# Editing a minibinder against a DUF7832 domain-containing protein

The starting design is a 63-residue minibinder that lays two helices against its target, a DUF7832 domain-containing protein from Gammaproteobacteria.

Target sequence: MKYDDASWHYGTDDFGELPEINGFTHTGTFVAWAMLNGLAGQLHTEEWSEEIDKLRARQLTPAEFFRNNCDGKFTDEDLNDVGNNFAVSFFEESYFGLYAEAADPNDEFENIYEIPSNWETYDKVAAEIDNAFKHWKKENL

Starting design: MKNLSPEERKERKKKKEAEFVHNMIKGSEKRADPEEKQDILDYLEKQFPDNEEVQKYVKKVKQ

Modelled complex:
């Protein structure tokens, strides 16, 4: 099951002339959050555990992690069982609106892909994912 | 921080979602691979279940 693909976002007329990495930011933020919150699948924990360590140390951005380790393809292979159950409940239907609202609360960017691809964006969005996950856990675990 | 009403928050969120939606609709129209085009259409339908414009578009393109 594929949850998103960065190639569906960059290289279009609406995306414009922004750097390609800007198409990875919204989903890369969720993937990085999942990696850092115990929801990583075996692919990441067994073969790329050092890349999660780099992510935890903030030695690369969430978007760079997503590009480098997932090729911009977010699938059910990236998450463990709890992670996929949460993603089906939250990432589908709810995440894109939450990301946009949390990452740019003051409407500073007209093009949503201009939201900076950095750890400040991550921190804003991750706080809201934390809240959603906390609520989800009460109802499902 | 803005103190938006629940209705104002919903409308703002919907406006921002529309940016993703418009981009992905345009992207789907440019894909030559039928399988990838179908994947994008299925994704739009799942990700925006309450977006009437998206649901009408996907329904029209599928049949």
């Amino acid at each position: 099951m594929k949850y998103d693909d960065a190639s569906w976002h960059y290289g279009t007329d609406d995306f414009g002339e922004l750097p390609e990495i800007n198409g990875f930011t919204h989903t890369g933020t969720f993937v990085a959050w999942a990696m850092l919150n115990g929801l990583a699948g075996q692919l990441h924990t067994e073969e790329w555990s050092e890349e999660i360590d780099k992510l935890r140390a903030r030695q690369l951005t969430p978007a760079e992690f997503f590009r480098n380790n997932c090729d911009g393809k977010f699938t059910d292979e990236d998450l463990n069982d709890v992670g996929n159950n949460f993603a089906v409940s939250f990432f589908e239907e709810s995440y894109f609106g939450l990301y946009a609202e949390a990452a740019d609360p003051n409407d500073e960017f007209e093009n949503i892909y201009e939201i900076p691809s950095n750890w400040e964006t991550y921190d804003k969005v991750a706080a809201e994912i934390d809240n959603a996950f906390k609520h989800w856990k009460k109802e499902n675990l | 921080m803005k103190n938006l009403s629940p209705e104002e928050r919903k409308e703002r969120k919907k406006k921002k979602e529309a940016e993703f939606v418009h981009n992905m609709i345009k992207g789907s129209e440019k894909r030559a691979d039928p399988e990838e085009k179908q994947d994008i259409l299925d994704y739009l339908e799942k990700q925006f279940p309450d977006n009437e414009e998206v649901q009408k578009y996907v329904k029209k393109v599928k049949q």

On the binder's first helix, Phe20 sits among target His9, His26, Phe96, Tyr99, Ile112 and Tyr113, while binder Asn23 hydrogen-bonds to target Thr12, Tyr113 and the His9 backbone. Binder Arg9, Arg12, Lys16 and Lys26 pair with acidic target side chains. On its second helix, Ile40 and Tyr43 lean on target Trp8, and binder Lys46 and Gln47 meet target Glu92.

All structures, and all verdicts on whether an edit strengthens, weakens or maintains binding, are computed rather than measured. Each candidate is made from, and compared with, the best design so far, called the parent sequence.

## Lys16His/His22Lys

Lys16His/His22Lys ranks about level with the parent sequence and is not kept. Binder His16 still rests on target Ala100 but lacks the lysine's salt bridge to target Asp107, and binder position 22 gives up a marginal contact with target Asp14. That salt bridge appears dispensable here, perhaps because binder Arg12 also pairs with the same aspartate.

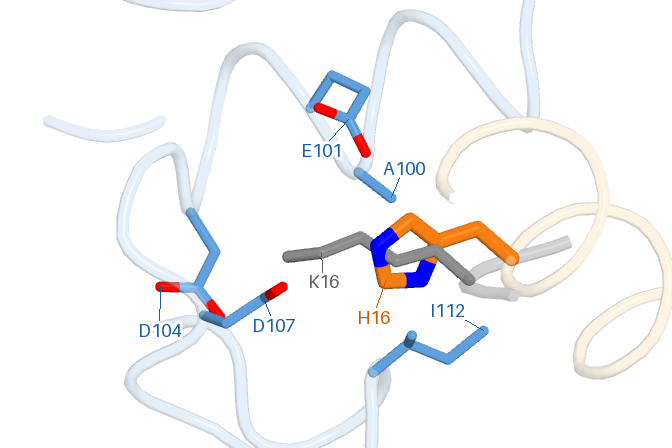
Binder edit Lys16His, with the old side chain in gray, the new one in orange, and target residues including Ala100 and Asp107 in blue. These views use one predicted model apiece and draw its polar contacts as dashes; the text counts only contacts that most of the models share.

## Phe20Met/Gln47His

Phe20Met/Gln47His underperforms in silico and is dropped. In the parent sequence, Phe20 fills a largely aromatic target pocket and binder Gln47 lies against target Glu92. The candidate cannot be placed reliably, so its contacts are unknown. Losing the ring is a plausible cost, but this pair alone cannot separate the edits.

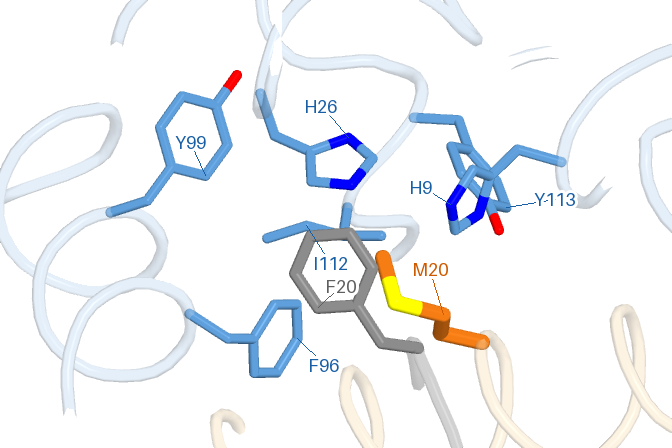
Binder edit Phe20Met among target His9, His26, Phe96, Tyr99, Ile112 and Tyr113.

## Gln47His

Alone, Gln47His ranks better and becomes the parent sequence. The histidine preserves the glutamine's packing against target Glu92 and adds a hydrogen bond to it. A ring NH is a good partner for a carboxylate, which may explain the gain. The result also points to Phe20Met as the liability in the previous candidate.

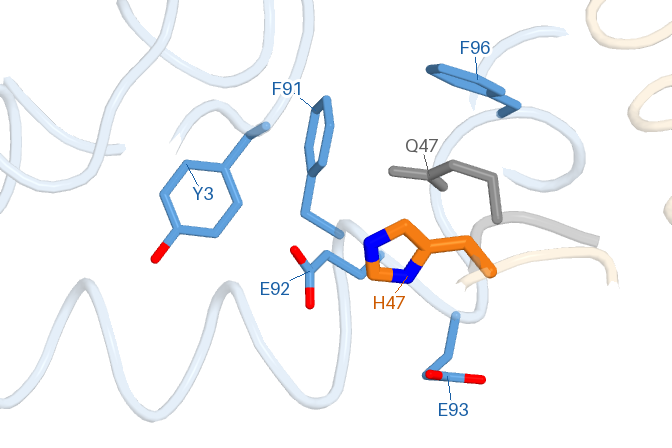
Binder edit Gln47His near target Phe91, Glu92 and Phe96.

## Met1His/Arg12Val/Lys13Gln/Gly27Ile

Met1His/Arg12Val/Lys13Gln/Gly27Ile leaves the ranking essentially unchanged, so the parent sequence stays. Binder Val12 touches target Asp107 but cannot reproduce the arginine's salt bridges and hydrogen bonds, and binder position 1 leaves target Pro105. In exchange, binder Gln13 hydrogen-bonds to target Asp107, and binder Ile27 covers target Trp8, His9 and Thr12, where glycine offered almost nothing. The losses and gains may cancel.

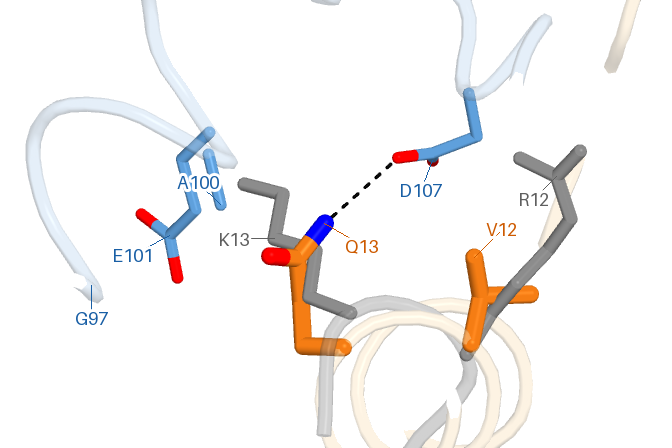
Binder edits Lys13Gln and Arg12Val near target Glu101 and Asp107, with the old binder laid onto the new pose.

## His22Arg/Tyr43Phe

His22Arg/Tyr43Phe ranks far worse and is discarded. In the parent sequence, His22 hydrogen-bonds to target Asp14, while binder Tyr43 bonds to the backbone of target Tyr3 and lies against target Tyr3 and Trp8. Phenylalanine lacks the hydroxyl for such a bond, but with no trustworthy pose for this candidate, the contacts cannot explain the size of the drop.

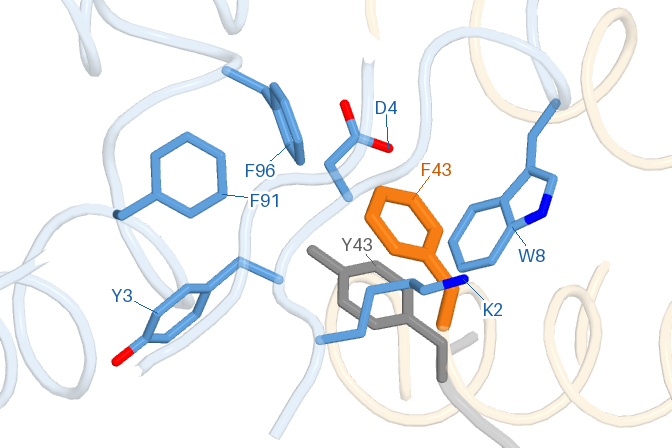
Binder edit Tyr43Phe near target Tyr3, Asp4 and Trp8.

## Lys2Arg/Arg12Ile/Glu19Asp/Phe20Ala

Lys2Arg/Arg12Ile/Glu19Asp/Phe20Ala underperforms by a wide margin in silico and is not kept. The binder shifts on the target. Of the pocket that held its Phe20, the small alanine reaches only target Phe96. Binder positions 2 and 12 lose their salt bridges, and the shorter Asp19 no longer rests on target Ile112. New salt bridges elsewhere evidently do not compensate. An emptied pocket is a likely contributor, although no edit is isolated.

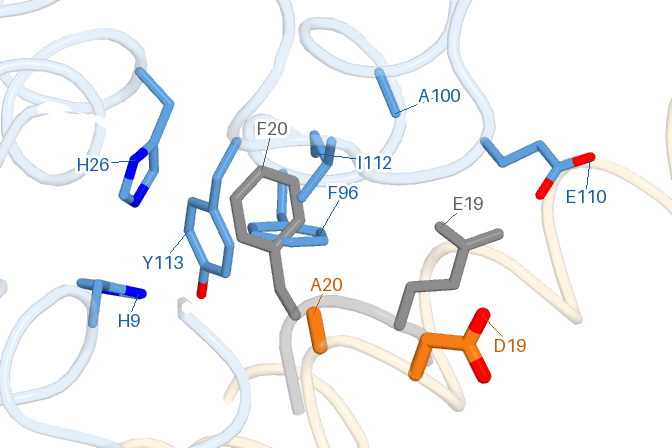
Binder edits Phe20Ala and Glu19Asp with target His26, Phe96, Glu110, Ile112 and Tyr113.

## Lys13Ala/Glu17Asp

With Lys13Ala/Glu17Asp the design ranks worse, and the parent sequence stands. Binder Ala13 still touches target Gly97 but falls short of target Glu101, which the lysine reached. Binder Asp17 gains a hydrogen bond to the target Gly97 backbone, where glutamate only grazed the surface. Reach at binder position 13 may matter more than that bond.

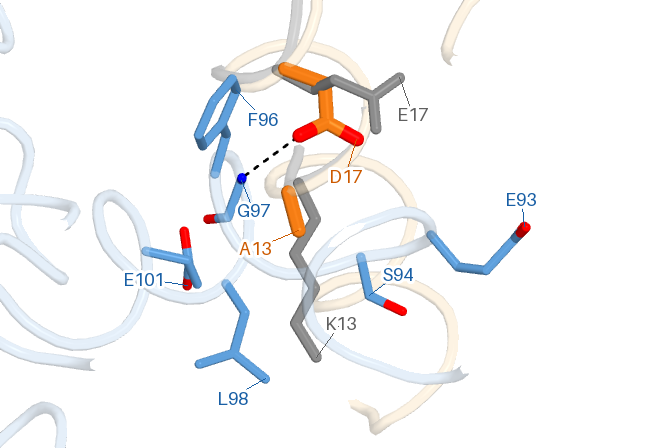
Binder edits Lys13Ala and Glu17Asp beside target Phe96, Gly97 and Glu101.

## Leu4Arg/Lys13Leu/Gly27Val/Tyr43Phe

Leu4Arg/Lys13Leu/Gly27Val/Tyr43Phe outperforms the parent sequence in silico, and all four edits carry forward. Binder Leu4 had no lasting contact, whereas Arg4 forms a salt bridge with target Asp107 and a hydrogen bond to the target Pro105 backbone. Binder Leu13 lies on target Ala100 and Glu101, and binder Val27 fills space against target Trp8 and Thr12. Binder Phe43 gives up target Tyr3 but keeps Trp8 and adds Asp4.

Better nonpolar cover of target Trp8 and a new charge pair are plausible gains, though credit cannot be divided. Tyr43Phe, earlier part of a steep loss, is at least tolerated in this company.

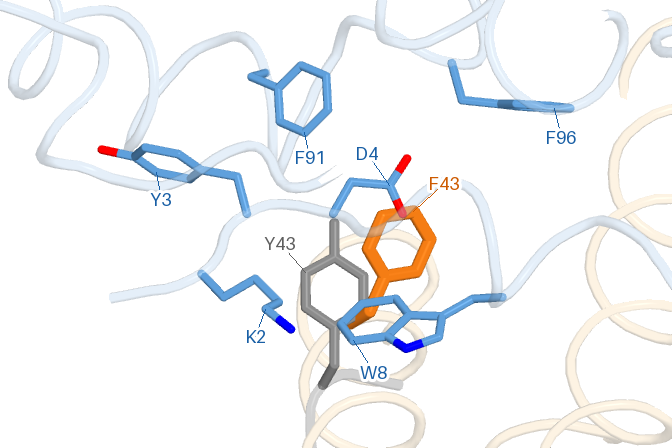
Binder edit Tyr43Phe with target Tyr3, Asp4, Trp8 and Phe96.

## Lys16Gln/Glu19Asp/Glu36Arg/His47Ser

Lys16Gln/Glu19Asp/Glu36Arg/His47Ser ranks worse and is set aside. The binder's neutral Gln16 loses the salt bridge to target Asp107 and only brushes target Ala100. Binder Ser47 bonds to the target Glu92 backbone but forfeits the histidine's packing against target Phe91 and Glu92. Binder positions 19 and 36 lose contacts that were already faint, so 16 and 47 are the likelier causes.

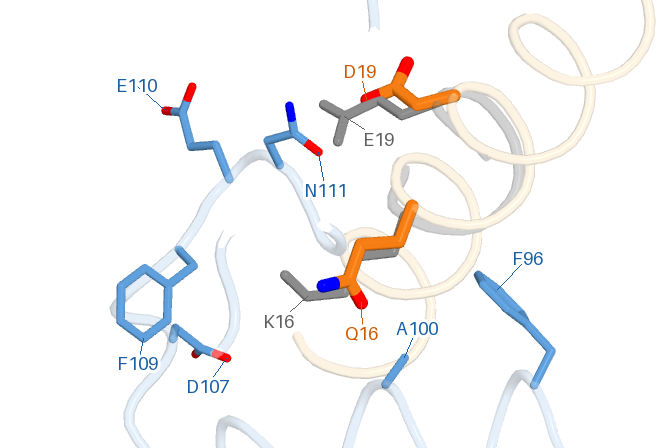
Binder edits Lys16Gln and Glu19Asp near target Ala100, Asp107, Glu110 and Asn111.

## Lys15Arg/Ala32Ser

Lys15Arg/Ala32Ser ranks better and is adopted. Neither position holds a stable contact with the target before or after, so direct contacts do not explain the gain. The effect may be indirect: binder Arg12 picks up a salt bridge to target Glu110 and moves its backbone hydrogen bond from target Asp104 to Asp107, while binder Arg9 lets go of target Glu101.

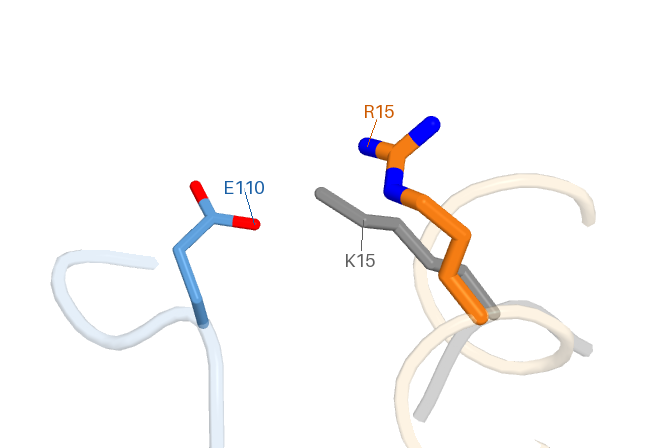
Binder edit Lys15Arg with target Glu110.

## Met1Thr/Lys16Val

Met1Thr/Lys16Val underperforms heavily in silico and is rejected. Binder position 1 skims target Asn106 either way. Binder Lys16, however, now bridges target Asp104 and Asp107 and lies along Glu110 and Ile112, and valine retains only the Ile112 contact. Removing a long, positive side chain from this acidic loop probably drives the loss. Histidine was tolerated earlier, when the lysine was less extensively engaged.

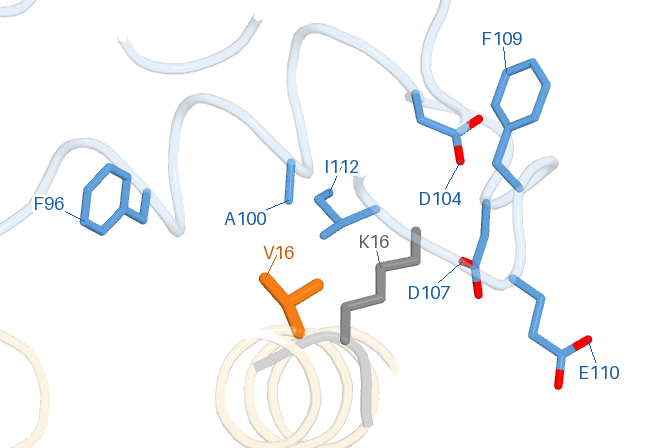
Binder edit Lys16Val with target Asp104, Asp107, Glu110 and Ile112.

## Glu36Leu

The single edit Glu36Leu ranks worse, leaving the parent sequence in place. The leucine settles against target Trp8, which the glutamate hardly reached, and binder Val27 and His47 also gain contacts. These changes do not account for the result. One possibility is that this site at the edge of the interface suits a charged, water-friendly side chain.

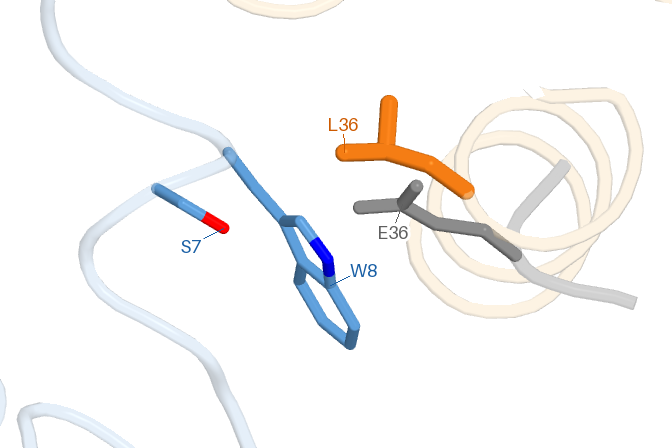
Binder edit Glu36Leu beside target Ser7 and Trp8.

## Lys16Asn/His22Tyr/Asn23Asp/Phe48Leu

Lys16Asn/His22Tyr/Asn23Asp/Phe48Leu ranks far worse and is not carried forward. Binder Asp23 loses the asparagine's hydrogen bonds to target His9, Thr12 and Tyr113. Although it bonds to the target Asp14 backbone, it puts a negative charge beside target Asp13 and Asp14. Binder Asn16 trades the lysine's salt bridges for a bond to the target Glu110 backbone, binder Leu48 leaves target Phe96, and binder Tyr22 finds no steady partner. Charge repulsion, lost pairing and lost packing could all contribute.

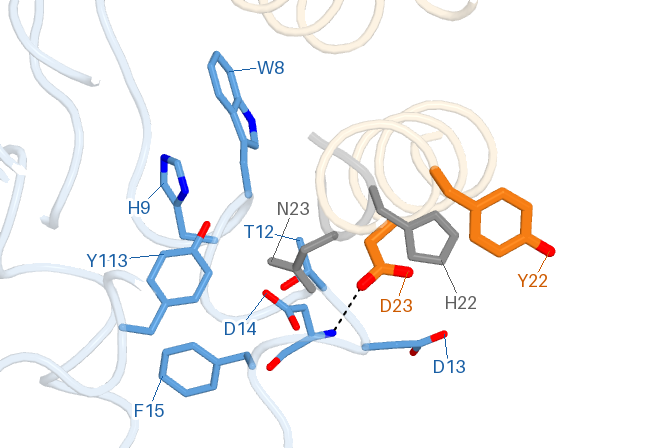
Binder edits Asn23Asp and His22Tyr near target His9, Thr12, Asp13, Asp14 and Tyr113.

## Phe20Leu

Phe20Leu by itself sharply underperforms in silico, so phenylalanine stays. Leucine still meets target Phe96, Ile112 and Tyr113 but no longer reaches target His9 or His26. Being hydrophobic is apparently not enough: the side chain seems to need the length to span the pocket to its histidine side.

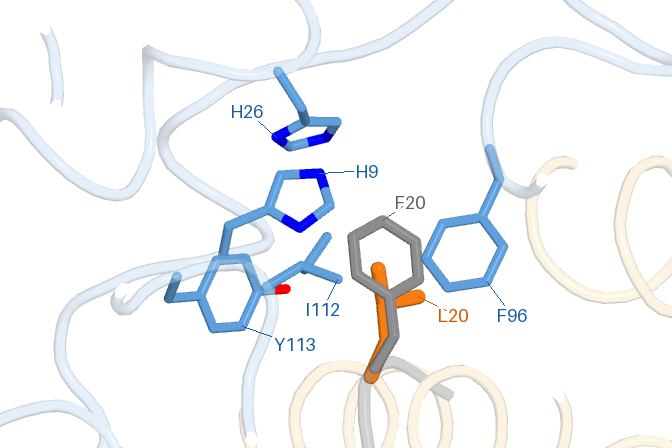
Binder edit Phe20Leu among target His9, His26, Phe96, Ile112 and Tyr113.

## Glu19Phe/His22Arg

Glu19Phe/His22Arg outperforms the parent sequence in silico and replaces it. Both old side chains made only glancing contact. Binder Phe19 now lies against target Asp14, Asn111 and Tyr113, binder Arg22 forms a salt bridge with target Asp14, and binder Lys26 gains one with target Asp13. Removing an acid and adding a ring and a positive charge plausibly suits this acidic patch, though neither edit is tested alone. His22Arg and Tyr43Phe now coexist, so their earlier joint loss seems to depend on the surrounding sequence.

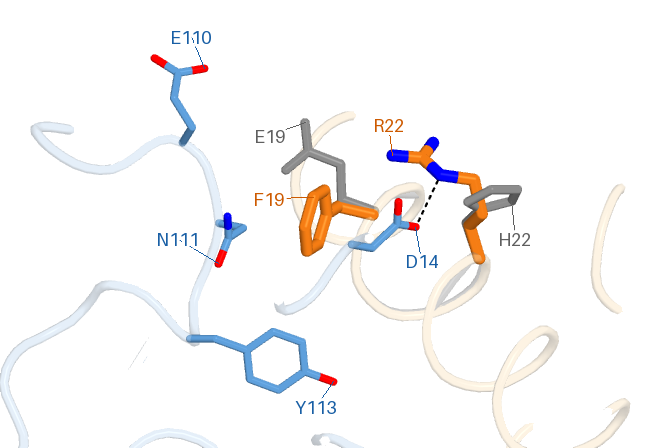
Binder edits Glu19Phe and His22Arg with target Asp14, Glu110, Asn111 and Tyr113.

## Phe43Asp/Phe48Met

The candidate carrying Phe43Asp/Phe48Met ranks far worse and is dropped. Binder Asp43 still touches target Trp8 but brings a carboxylate close to target Asp4, while binder Met48 preserves the contact with target Phe96. Farther off, binder Phe20 loses target His26 and Tyr113. Repulsion at binder position 43 is the likelier cause and may unsettle the wider interface.

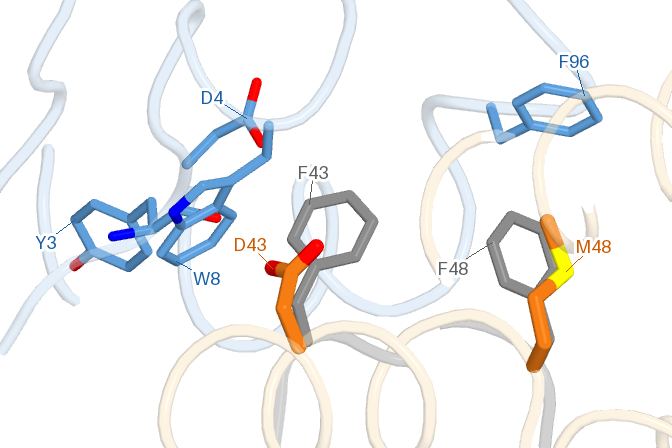
Binder edits Phe43Asp and Phe48Met with target Tyr3, Asp4, Trp8 and Phe96.

## Arg9Lys/Asp39Gln

Arg9Lys/Asp39Gln performs on a par with the parent sequence, which is retained. Binder position 9 has no steady target partner as either residue, and binder Gln39 rests on target Trp8 as the aspartate did. Binder Arg12 loses its salt bridge to target Glu110 at no evident net cost.

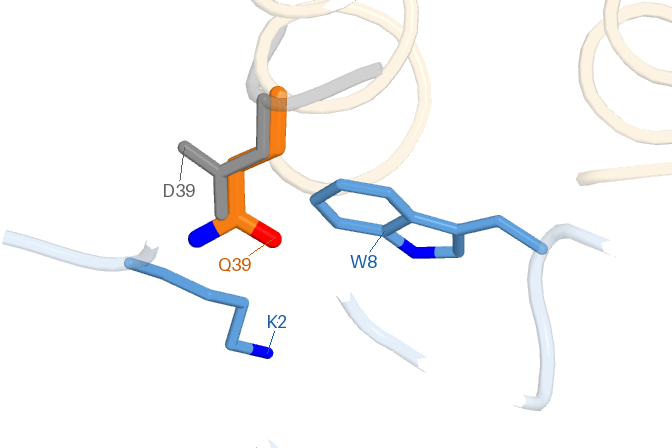
Binder edit Asp39Gln near target Lys2 and Trp8.

## Phe20Met/Arg31Lys

Phe20Met/Arg31Lys ranks about the same and is not adopted. Binder Met20 reaches the same target residues as phenylalanine, including His9 and His26, which leucine missed. Binder Lys31 loses the arginine's hydrogen bond to the target Ser7 backbone, while binder Lys16 gains contacts with target Phe109 and Ile112. Long, unbranched methionine can apparently span the pocket. Its earlier poor showing suggests that it needs more support from the rest of the interface than the rigid ring does.

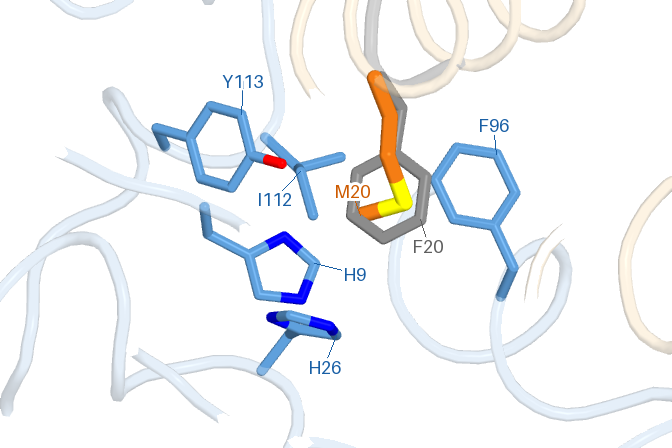
Binder edit Phe20Met among target His9, His26, Phe96, Ile112 and Tyr113.

## The final design and what the target wants

The best design is the candidate that added Glu19Phe/His22Arg. It ranks far better than the start and has a confidently predicted interface. In full, it carries Leu4Arg/Lys13Leu/Lys15Arg/Glu19Phe/His22Arg/Gly27Val/Ala32Ser/Tyr43Phe/Gln47His.

Final design: MKNRSPEERKERLKRKEAFFVRNMIKVSEKRSDPEEKQDILDFLEKHFPDNEEVQKYVKKVKQ

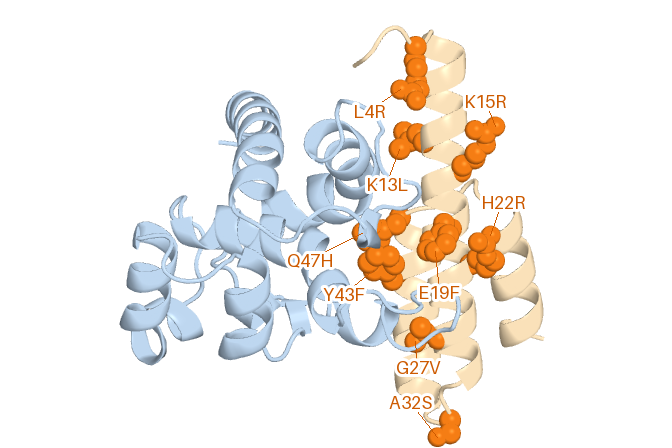
The final complex, with the target in pale blue, the binder in pale orange, and side chains that differ from the start as orange spheres.

The predictions favor a nonpolar center flanked by positive charge. At binder position 20 they favor phenylalanine, which spans the pocket from target His9 and His26 to Phe96, Ile112 and Tyr113; methionine substitutes only in some settings. In the best model, binder Phe19 extends this packing, binder Met24, Val27, Ile40 and Phe43 surround target Trp8, and binder Leu13 and Phe48 cover the target helix bearing Phe96 and Glu101.

Around that center, the predictions favor long, basic side chains: binder Arg4, Arg12 and Lys16 toward the target loop from Asp104 to Glu110, and binder Arg22 and Lys26 toward target Asp13 and Asp14. They also favor a neutral hydrogen-bonding amide at binder position 23 and a histidine at 47, facing target Glu92.

They disfavor alanine or leucine at binder position 20 and leucine at 36, despite the latter's added contact. On the evidence of combined edits, they also disfavor stripping the charge from binder position 16 once it is well engaged, and placing acids at binder positions 23 or 43, next to the target's own aspartates.